# Designing an antibody Fv against a ribonuclease inhibitor-like protein

The target is a ribonuclease inhibitor-like protein from Siluroidei, or possibly one domain of it.

Target, whose residues carry no prefix: MPAVQRLYNCGVSDEGCAALTSALRSNPSHLRELNLSDDNVGDSGVKSLPAVLENPLCKLEILGLSDCGVSDEGCAALTSALRSNPSHLRDLDLSCNNVGDSGVKCLSALKDDEHYKLQTLWV

Starting Fv, with heavy (H:) and light (L:) chains each numbered sequentially: VH: EVKLVESGGGLVKPGGSLKLSCAASGFTFSDFRMSWVRQSPEKRLEWVAEVTRVRGSKYYPDTVTGRFTISRDNAKNILYLEMSSLRSEDTAMYYCTRLYQERIPLRNMDYWGQGTLVTVSA VL: DILLTQSPASLSASVGETVTITCRASENIEKVLAWYQQKQGKSPQLLVYNADSLEEGVPSRFSGSGSDTQFSLKINTLQPEDFGTYYCQHGYSFPRTFGGGTKLEIK

Computed backbone of the complex, before any changes:
């Protein structure tokens, strides 16, 4: 099977993110890096990501969402997904977004917990 | 064949304003974050502005916040830096730079223009 | 802000020698460090990214190393075209910052 390990410069919107995640559900096991940074993803687009992230076959290590219009609402969805599949995500970039103290606190708690692979969190 | 060509520098009095331009060619401009880096007469390098590729979000260090505005025109492949309330410490060579990110959060400046000189003197 | 401290500030060496320049970060920046070379009268050029990856076209006598807070640029068998000023730079967070530079001069 051809390995699609890295996706970046996708040029997606929230609707494009939903289409991307729908496509990834059928074949998530080779993807290691997903960089949606600088795209118009929004909280709406971020909420489609759990469908892939929660899949136990998903071994994504690196997720880039810098400057994607994400708020605490999007952070809550990501936190919930990571609790459901804690073993692989290592780096999460949420810099350049509108993430408040509550979003930072929830995600930082995952980073501090030894049961999660999350090592680096940019906010 | 990436090419970045700055213009708009010159001599200006303190308190004055200038607008710098950077014409980009040889790459898909809208796929990259762009930045401005300045070099002082003492050869110190300082990152002074960054703009994201699609959303156009803008970031600055405290040294220039409120005085400098970065902007981009993706249709014309031009990056701008509007500078106001200029001070003697703003005297520098101003470089247009391209930021390449294949991995997060790596933001290296893989191409630099030749620079345009801004001199702020009474 | 993350401070990058370069050592030495200047260095004199002869063609054919091997030199090492260091960059220390005030915080852990993983491998998010780049090295630039600036020759007299020219703009900076990227040499190394991700601490140890050579930019295309850079001679193999250059090598970068390090992680976290300690980084080095090594230049084996110096050539006449290697003299100039070297800067480290991090892109780990805002603001992006540069080291103070290391001027490499002919002995």
């Amino acid at each position: 099977m051809p390995a699609v390990q890295r996706l970046y410069n996708c040029g997606v919107s929230d609707e494009g993110c939903a289409a991307l995640t729908s496509a990834l559900r059928s074949n998530p096991s080779h993807l290691r890096e997903l960089n949606l940074s600088d795209d118009n993803v929004g909280d709406s687009g971020v909420k489609s990501l759990p469908a892939v992230l929660e899949n136990p076959l998903c071994k994504l290590e690196i997720l880039g969402l810098s400057d994607c219009g994400v708020s605490d609402e999007g952070c809550a969805a990501l936190t919930s997904a990571l609790r459901s599949n804690p073993s692989h995500l290592r780096d999460l970039d949420l810099s350049c977004n509108n993430v408040g103290d509550s979003g930072v606190k929830c995600l930082s708690a995952l980073k501090d917990d030894e049961h999660y692979k999350l090592q680096t969190l940019w906010v | 064949e990436v090419k970045l060509v700055e213009s708009g520098g010159g001599l200006v009095k303190p308190g004055g304003s200038l607008k710098l331009s950077c014409a980009a060619s040889g790459f898909t401009f809208s796929d990259f974050r762009m930045s401005w880096v300045r070099q002082s007469p003492e050869k110190r390098l300082e990152w002074v502005a960054e703009v994201t590729r699609v959303r156009g979000s803008k970031y600055y260090p405290d040294t220039v916040t409120g005085r400098f505005t970065i902007s981009r025109d993706n249709a014309k492949n031009i990056l701008y830096l509007e500078m106001s309330s200029l001070r003697s410490e703003d005297t520098a060579m101003y470089y247009c730079t391209r930021l390449y990110q294949e991995r997060i959060p790596l933001r290296n400046m893989d191409y630099w223009g030749q620079g345009t000189l801004v001199t702020v003197s009474a | 802000d993350i401070l990058l401290t370069q050592s030495p500030a200047s260095l004199s060496a002869s063609v054919g020698e091997t030199v090492t320049i260091t960059c220390r970060a005030s915080e852990n920046i993983e491998k998010v460090l780049a090295w630039y070379q600036q020759k007299q009268g020219k703009s900076p050029q990227l040499l190394v990214y991700n601490a140890d990856s050579l930019e295309e076209g850079v001679p193999s006598r250059f090598s970068g190393s390090g992680s976290d807070t300690q980084f080095s640029l090594k230049i084996n068998t110096l050539q006449p075209e290697d003299f100039g000023t070297y800067y480290c730079q991090h892109g780990y967070s805002f603001p992006r910052t540069f080291g103070g530079g290391t001027k490499l001069e002919i002995k």

Every structure and binding effect described here comes from prediction, and none has been measured.

## CDR-H3 and the light-chain loops

What does the replacement H:R107Y do in CDR-H3? The design ranks about level with the start, which remains the baseline. The arginine only grazes target S66 and D93, and the tyrosine finds no lasting partner. Elsewhere, H:E102 loses its salt bridge to R6.

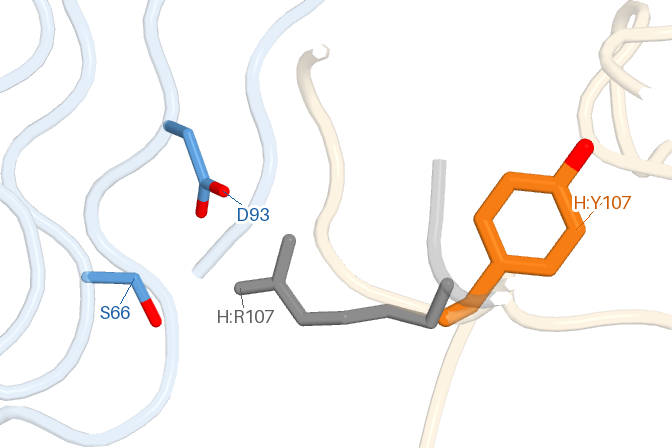
H:R107Y beside S66 and D93, with the old side chain gray, the new one orange and target residues blue. The close-ups each come from a single predicted structure, whose polar contacts are dashed; the text counts only contacts that most of the models share.

How do two histidines fare, H:Y100H in CDR-H3 and L:Y92H in CDR-L3? The ranking hardly moves, and neither is kept. Position H:100 has no stable target contact either way. L:H92 still rests against W122 and adds a hydrogen bond to it, but bonds from H:E102 to R6 and L:E30 to T120 disappear, perhaps cancelling the gain.

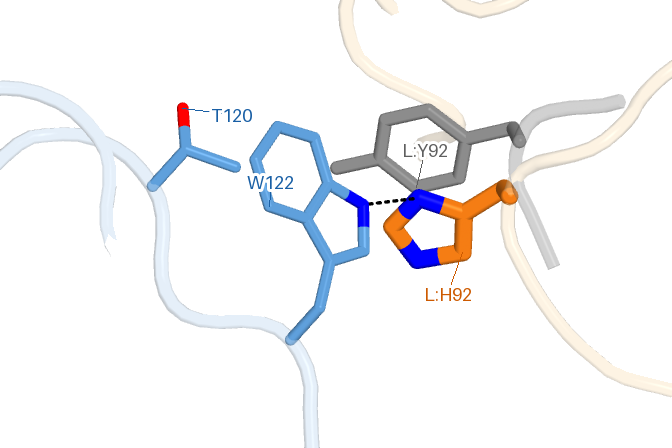
L:Y92H with target T120 and W122.

What if H:P105F in CDR-H3 is paired with L:E30L in CDR-L1? Predicted binding is essentially unchanged, so the baseline stands. The phenylalanine keeps the proline's contact with W122 and also reaches D91. The leucine lies against T120 and W122 but cannot make the glutamate's hydrogen bond to T120.

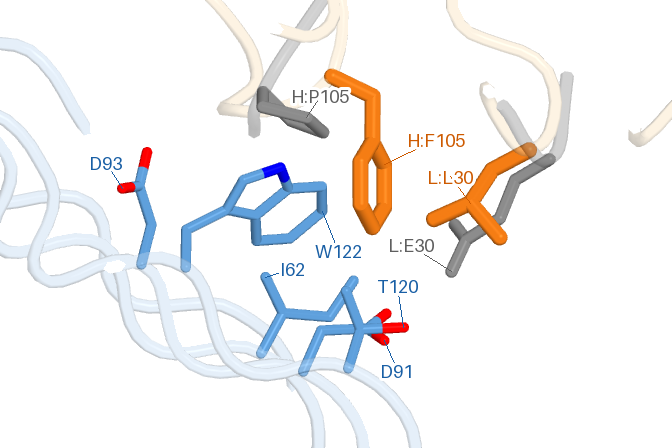
H:P105F and L:E30L near target D91, T120 and W122.

## CDR-H2 and the target's D67 loop

What follows from H:R55T and H:Y59M, both in CDR-H2? This design ranks higher and becomes the baseline. The arginine forms a salt bridge with D67 and a hydrogen bond with N40. The threonine instead hydrogen-bonds to D67 through both backbone and side chain, and to the backbone of C96. The methionine touches C96 as the tyrosine does.

Nearby, H:R53 gives up its salt bridge to D39 and gains a backbone bond to D67. A shorter residue at H:55 may let the loop settle closer, though this round cannot separate the two replacements.

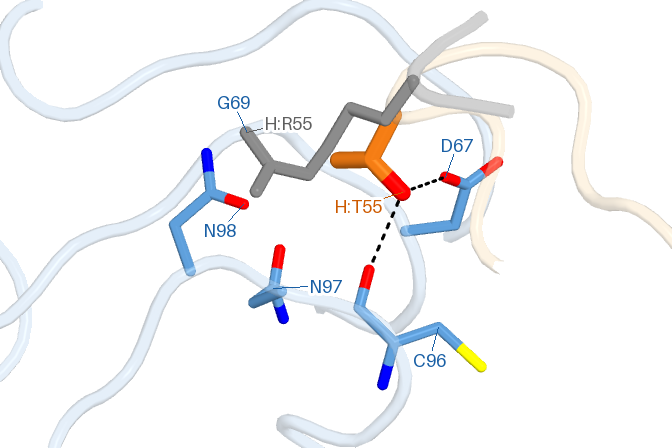
H:R55T near target D67 and C96, with the old binder laid onto the new pose.

Where do H:T52R in CDR-H2 and H:Q101T in CDR-H3 lead? The pair is expected to give a much weaker binder and is dropped. In the baseline, H:T52 hydrogen-bonds to D67 and sits against C96, while H:Q101 only brushes the target. The variant cannot be placed reliably, so its contacts are unknown. Arginine may be too bulky here, but either replacement could be responsible.

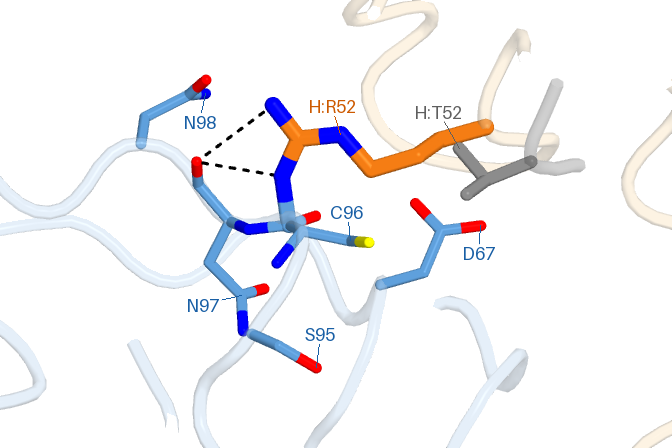
H:T52R with target D67, S95 and C96.

## The region around target D38

How does H:R107Y fare on the present baseline? This time the design ranks higher, and the tyrosine is carried forward. Here the arginine makes a salt bridge with D38 and a hydrogen bond with S66. The tyrosine both hydrogen-bonds to D38 and leans against it, while H:I104 gains side-chain contact and a backbone bond with Y8. The earlier CDR-H2 changes have probably shifted the fit, so a once neutral replacement now helps.

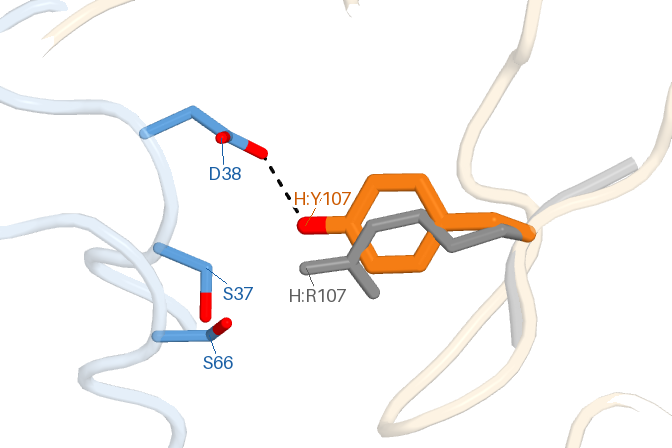
H:R107Y with target S37, D38 and S66.

What comes of combining H:Q101H and H:P105F in CDR-H3? The result ranks lower and is set aside. The glutamine now hydrogen-bonds to N35, which the histidine merely skims. The phenylalanine spreads over D91, D93 and W122, but H:I104 loses its backbone bond to Y8. Lost hydrogen bonds may outweigh the wider contact, though neither replacement is tested alone.

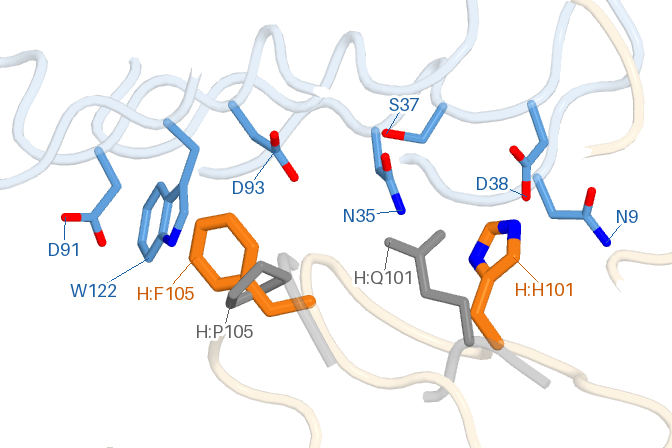
H:Q101H and H:P105F near target N35, D91, D93 and W122.

What happens with H:V54N alone, in CDR-H2? A far weaker binder is expected, so valine stays. The valine nestles among D38, D39, N40 and D67, and its backbone bonds to D67. Asparagine offers only a hydrogen bond to the D38 backbone, and H:R53 and H:T55 lose their own backbone bonds to D67. Even among polar residues, a compact nonpolar side chain seems to hold this loop in place.

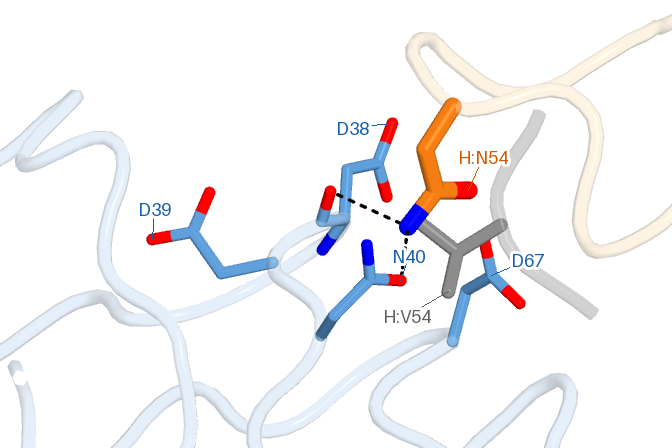
H:V54N among target D38, D39, N40 and D67.

What is the effect of H:Y107F, which removes just a hydroxyl? The design ranks far lower, and the baseline keeps its tyrosine. Phenylalanine cannot hydrogen-bond to D38 and loses steady contact with the target altogether. The bonds from H:Q101 to N35 and H:I104 to Y8 also vanish, suggesting that the hydroxyl helps position much of CDR-H3.

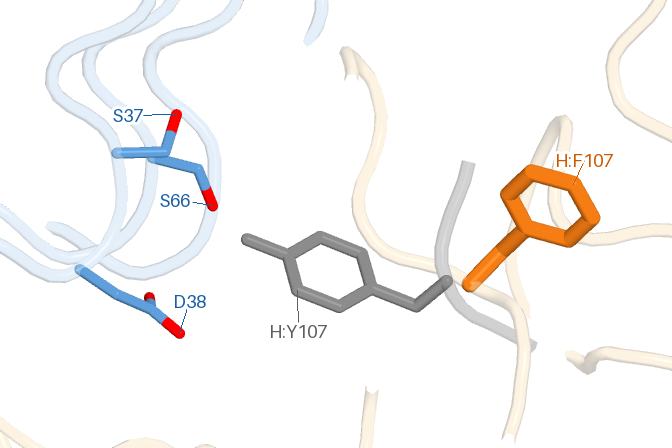
H:Y107F with target S37, D38 and S66.

## The target's strands and neighbouring loops

How does the design respond to H:P105L with L:Y92F? It is expected to be a weaker binder, and both replacements are discarded. Leucine keeps the proline's contact with W122 and adds D93. L:F92 preserves the tyrosine's packing and backbone bond with W122. These local contacts do not explain the decline. However, H:I104 again loses its bond to Y8, so the rigid proline may help shape the loop.

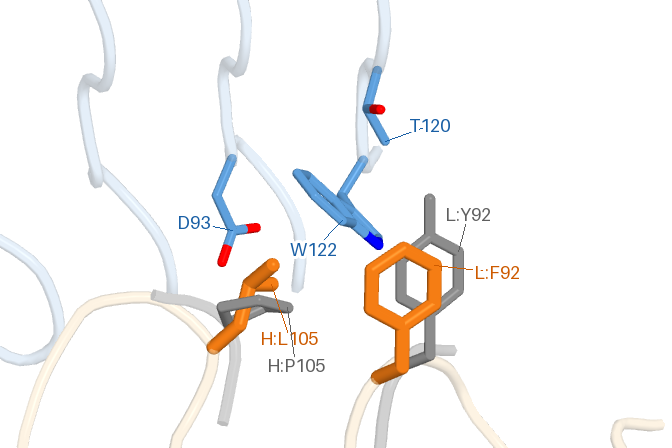
H:P105L and L:Y92F near target D93, T120 and W122.

What about H:I104T, in the middle of CDR-H3? Its rank falls sharply, so it is not adopted. Isoleucine covers Y8, N35, I62 and G64 on the target's strands. The smaller, polar threonine hydrogen-bonds to E33 and N35 but retains packing only with I62, and H:Y107 comes away from D38. The new bonds apparently cannot make up for the lost nonpolar coverage.

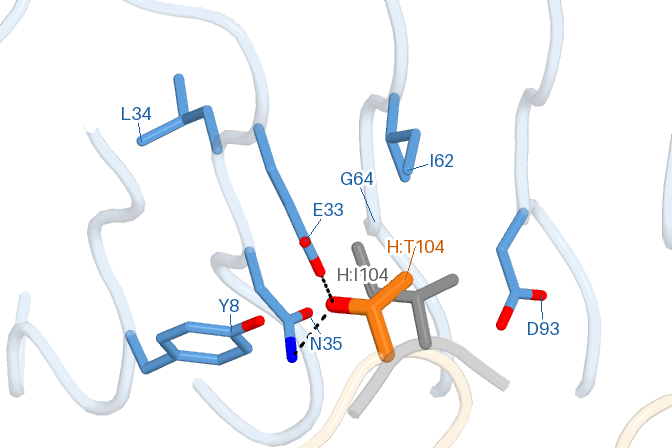
H:I104T with target Y8, E33, N35, I62 and G64.

What do H:T52S and H:Y107M do together? They are expected to make a much weaker binder, leaving the baseline unchanged. The threonine normally bonds to D67 and the tyrosine to D38, but the variant yields no trustworthy docked structure. Methionine lacks the hydroxyl that seemed important earlier, which may be explanation enough. The cost of serine alone is unknown.

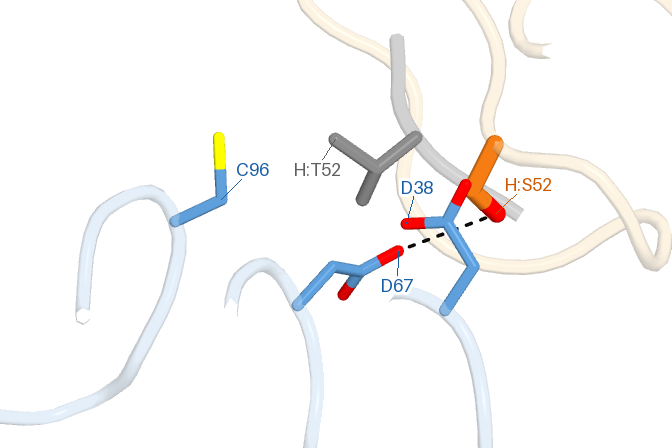
H:T52S with target D38, D67 and C96.

What if H:T55R restores the original arginine? The design ranks lower, and threonine is retained. The salt bridge to D67 and the bond to N40 return, but H:55 and H:R53 lose their backbone bonds to D67, and the bond to the C96 backbone goes too. With H:M59 held constant, this round shows that threonine itself helps, probably by allowing close hydrogen bonding.

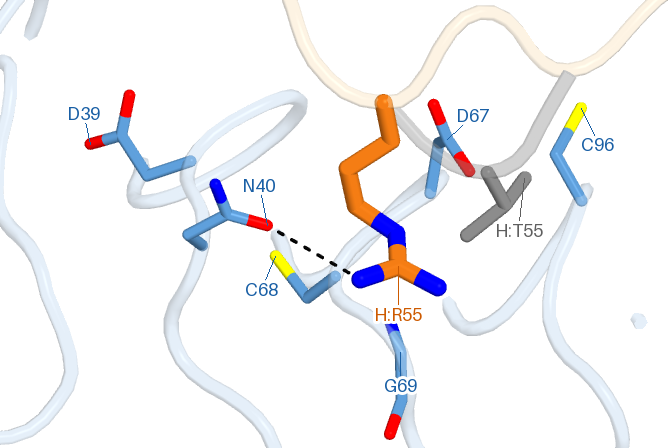
H:T55R near target N40, D67, C68 and C96.

How do two aromatic replacements, H:I104F and L:E30Y, turn out? A stronger binder is expected, and both enter the baseline. Phenylalanine keeps the backbone bond to Y8 and the packing on Y8, I62 and G64, leaving N35 but extending to D91, D93 and W122. The glutamate at L:30 lies near the similarly charged D91; tyrosine removes that pairing and rests on Q119. L:Y92 also gains a hydrogen bond to T120. Broader coverage and reduced repulsion are both plausible causes, and their shares cannot be separated.

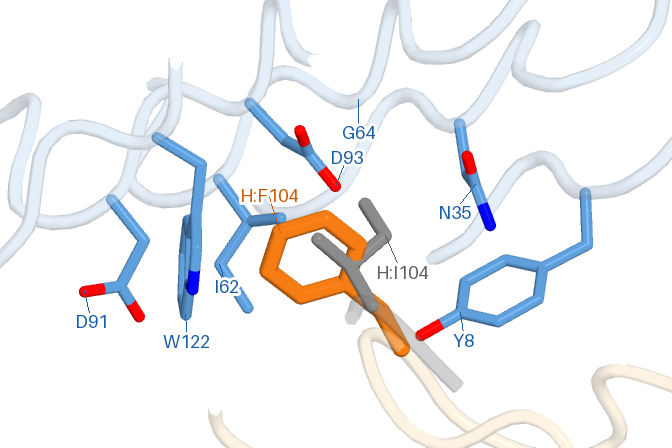
H:I104F with target Y8, I62, G64, D91, D93 and W122.

## What this target wants

The best design carries H:R55T, H:Y59M, H:I104F, H:R107Y and L:E30Y. It ranks far higher than the start, and its interface is predicted with confidence.

Its sequences: VH: EVKLVESGGGLVKPGGSLKLSCAASGFTFSDFRMSWVRQSPEKRLEWVAEVTRVTGSKMYPDTVTGRFTISRDNAKNILYLEMSSLRSEDTAMYYCTRLYQERFPLYNMDYWGQGTLVTVSA VL: DILLTQSPASLSASVGETVTITCRASENIYKVLAWYQQKQGKSPQLLVYNADSLEEGVPSRFSGSGSDTQFSLKINTLQPEDFGTYYCQHGYSFPRTFGGGTKLEIK

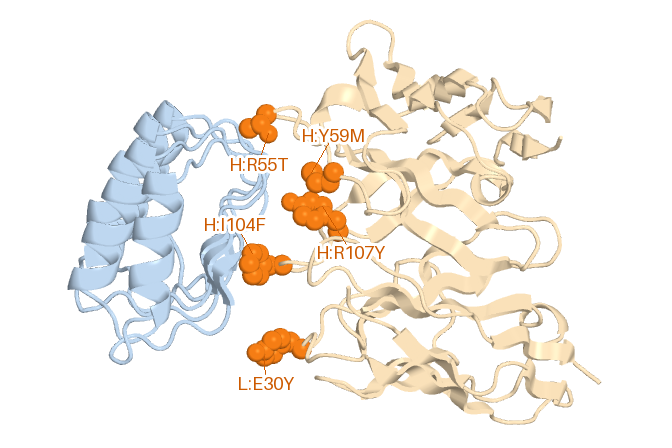
The whole final complex, with the target pale blue, the binder pale orange and side chains that differ from the start as orange spheres.

At the target's acidic loops, the predictions favor a close fit with hydrogen bonds over added positive charge. Compact H:T52, H:V54 and H:T55, together with the backbone of H:R53, hold D67. D38 pairs with H:R33 and, given this CDR-H2, prefers tyrosine at H:107, apparently for both its ring and its hydroxyl. H:M59 touches C96, but its own value is untested.

Across the strands, the predictions favor a large nonpolar residue at H:104, with H:Q101 bonding to N35 and with H:P105 and L:Y92 against W122. Tyrosine at L:30 suits the Q119 edge, at least alongside H:F104.

They argue against asparagine at H:54, threonine at H:104, a return to arginine at H:55 and loss of the H:107 hydroxyl. Changes at H:52 and H:105, tried only in pairs, bring no predicted gain and deserve caution.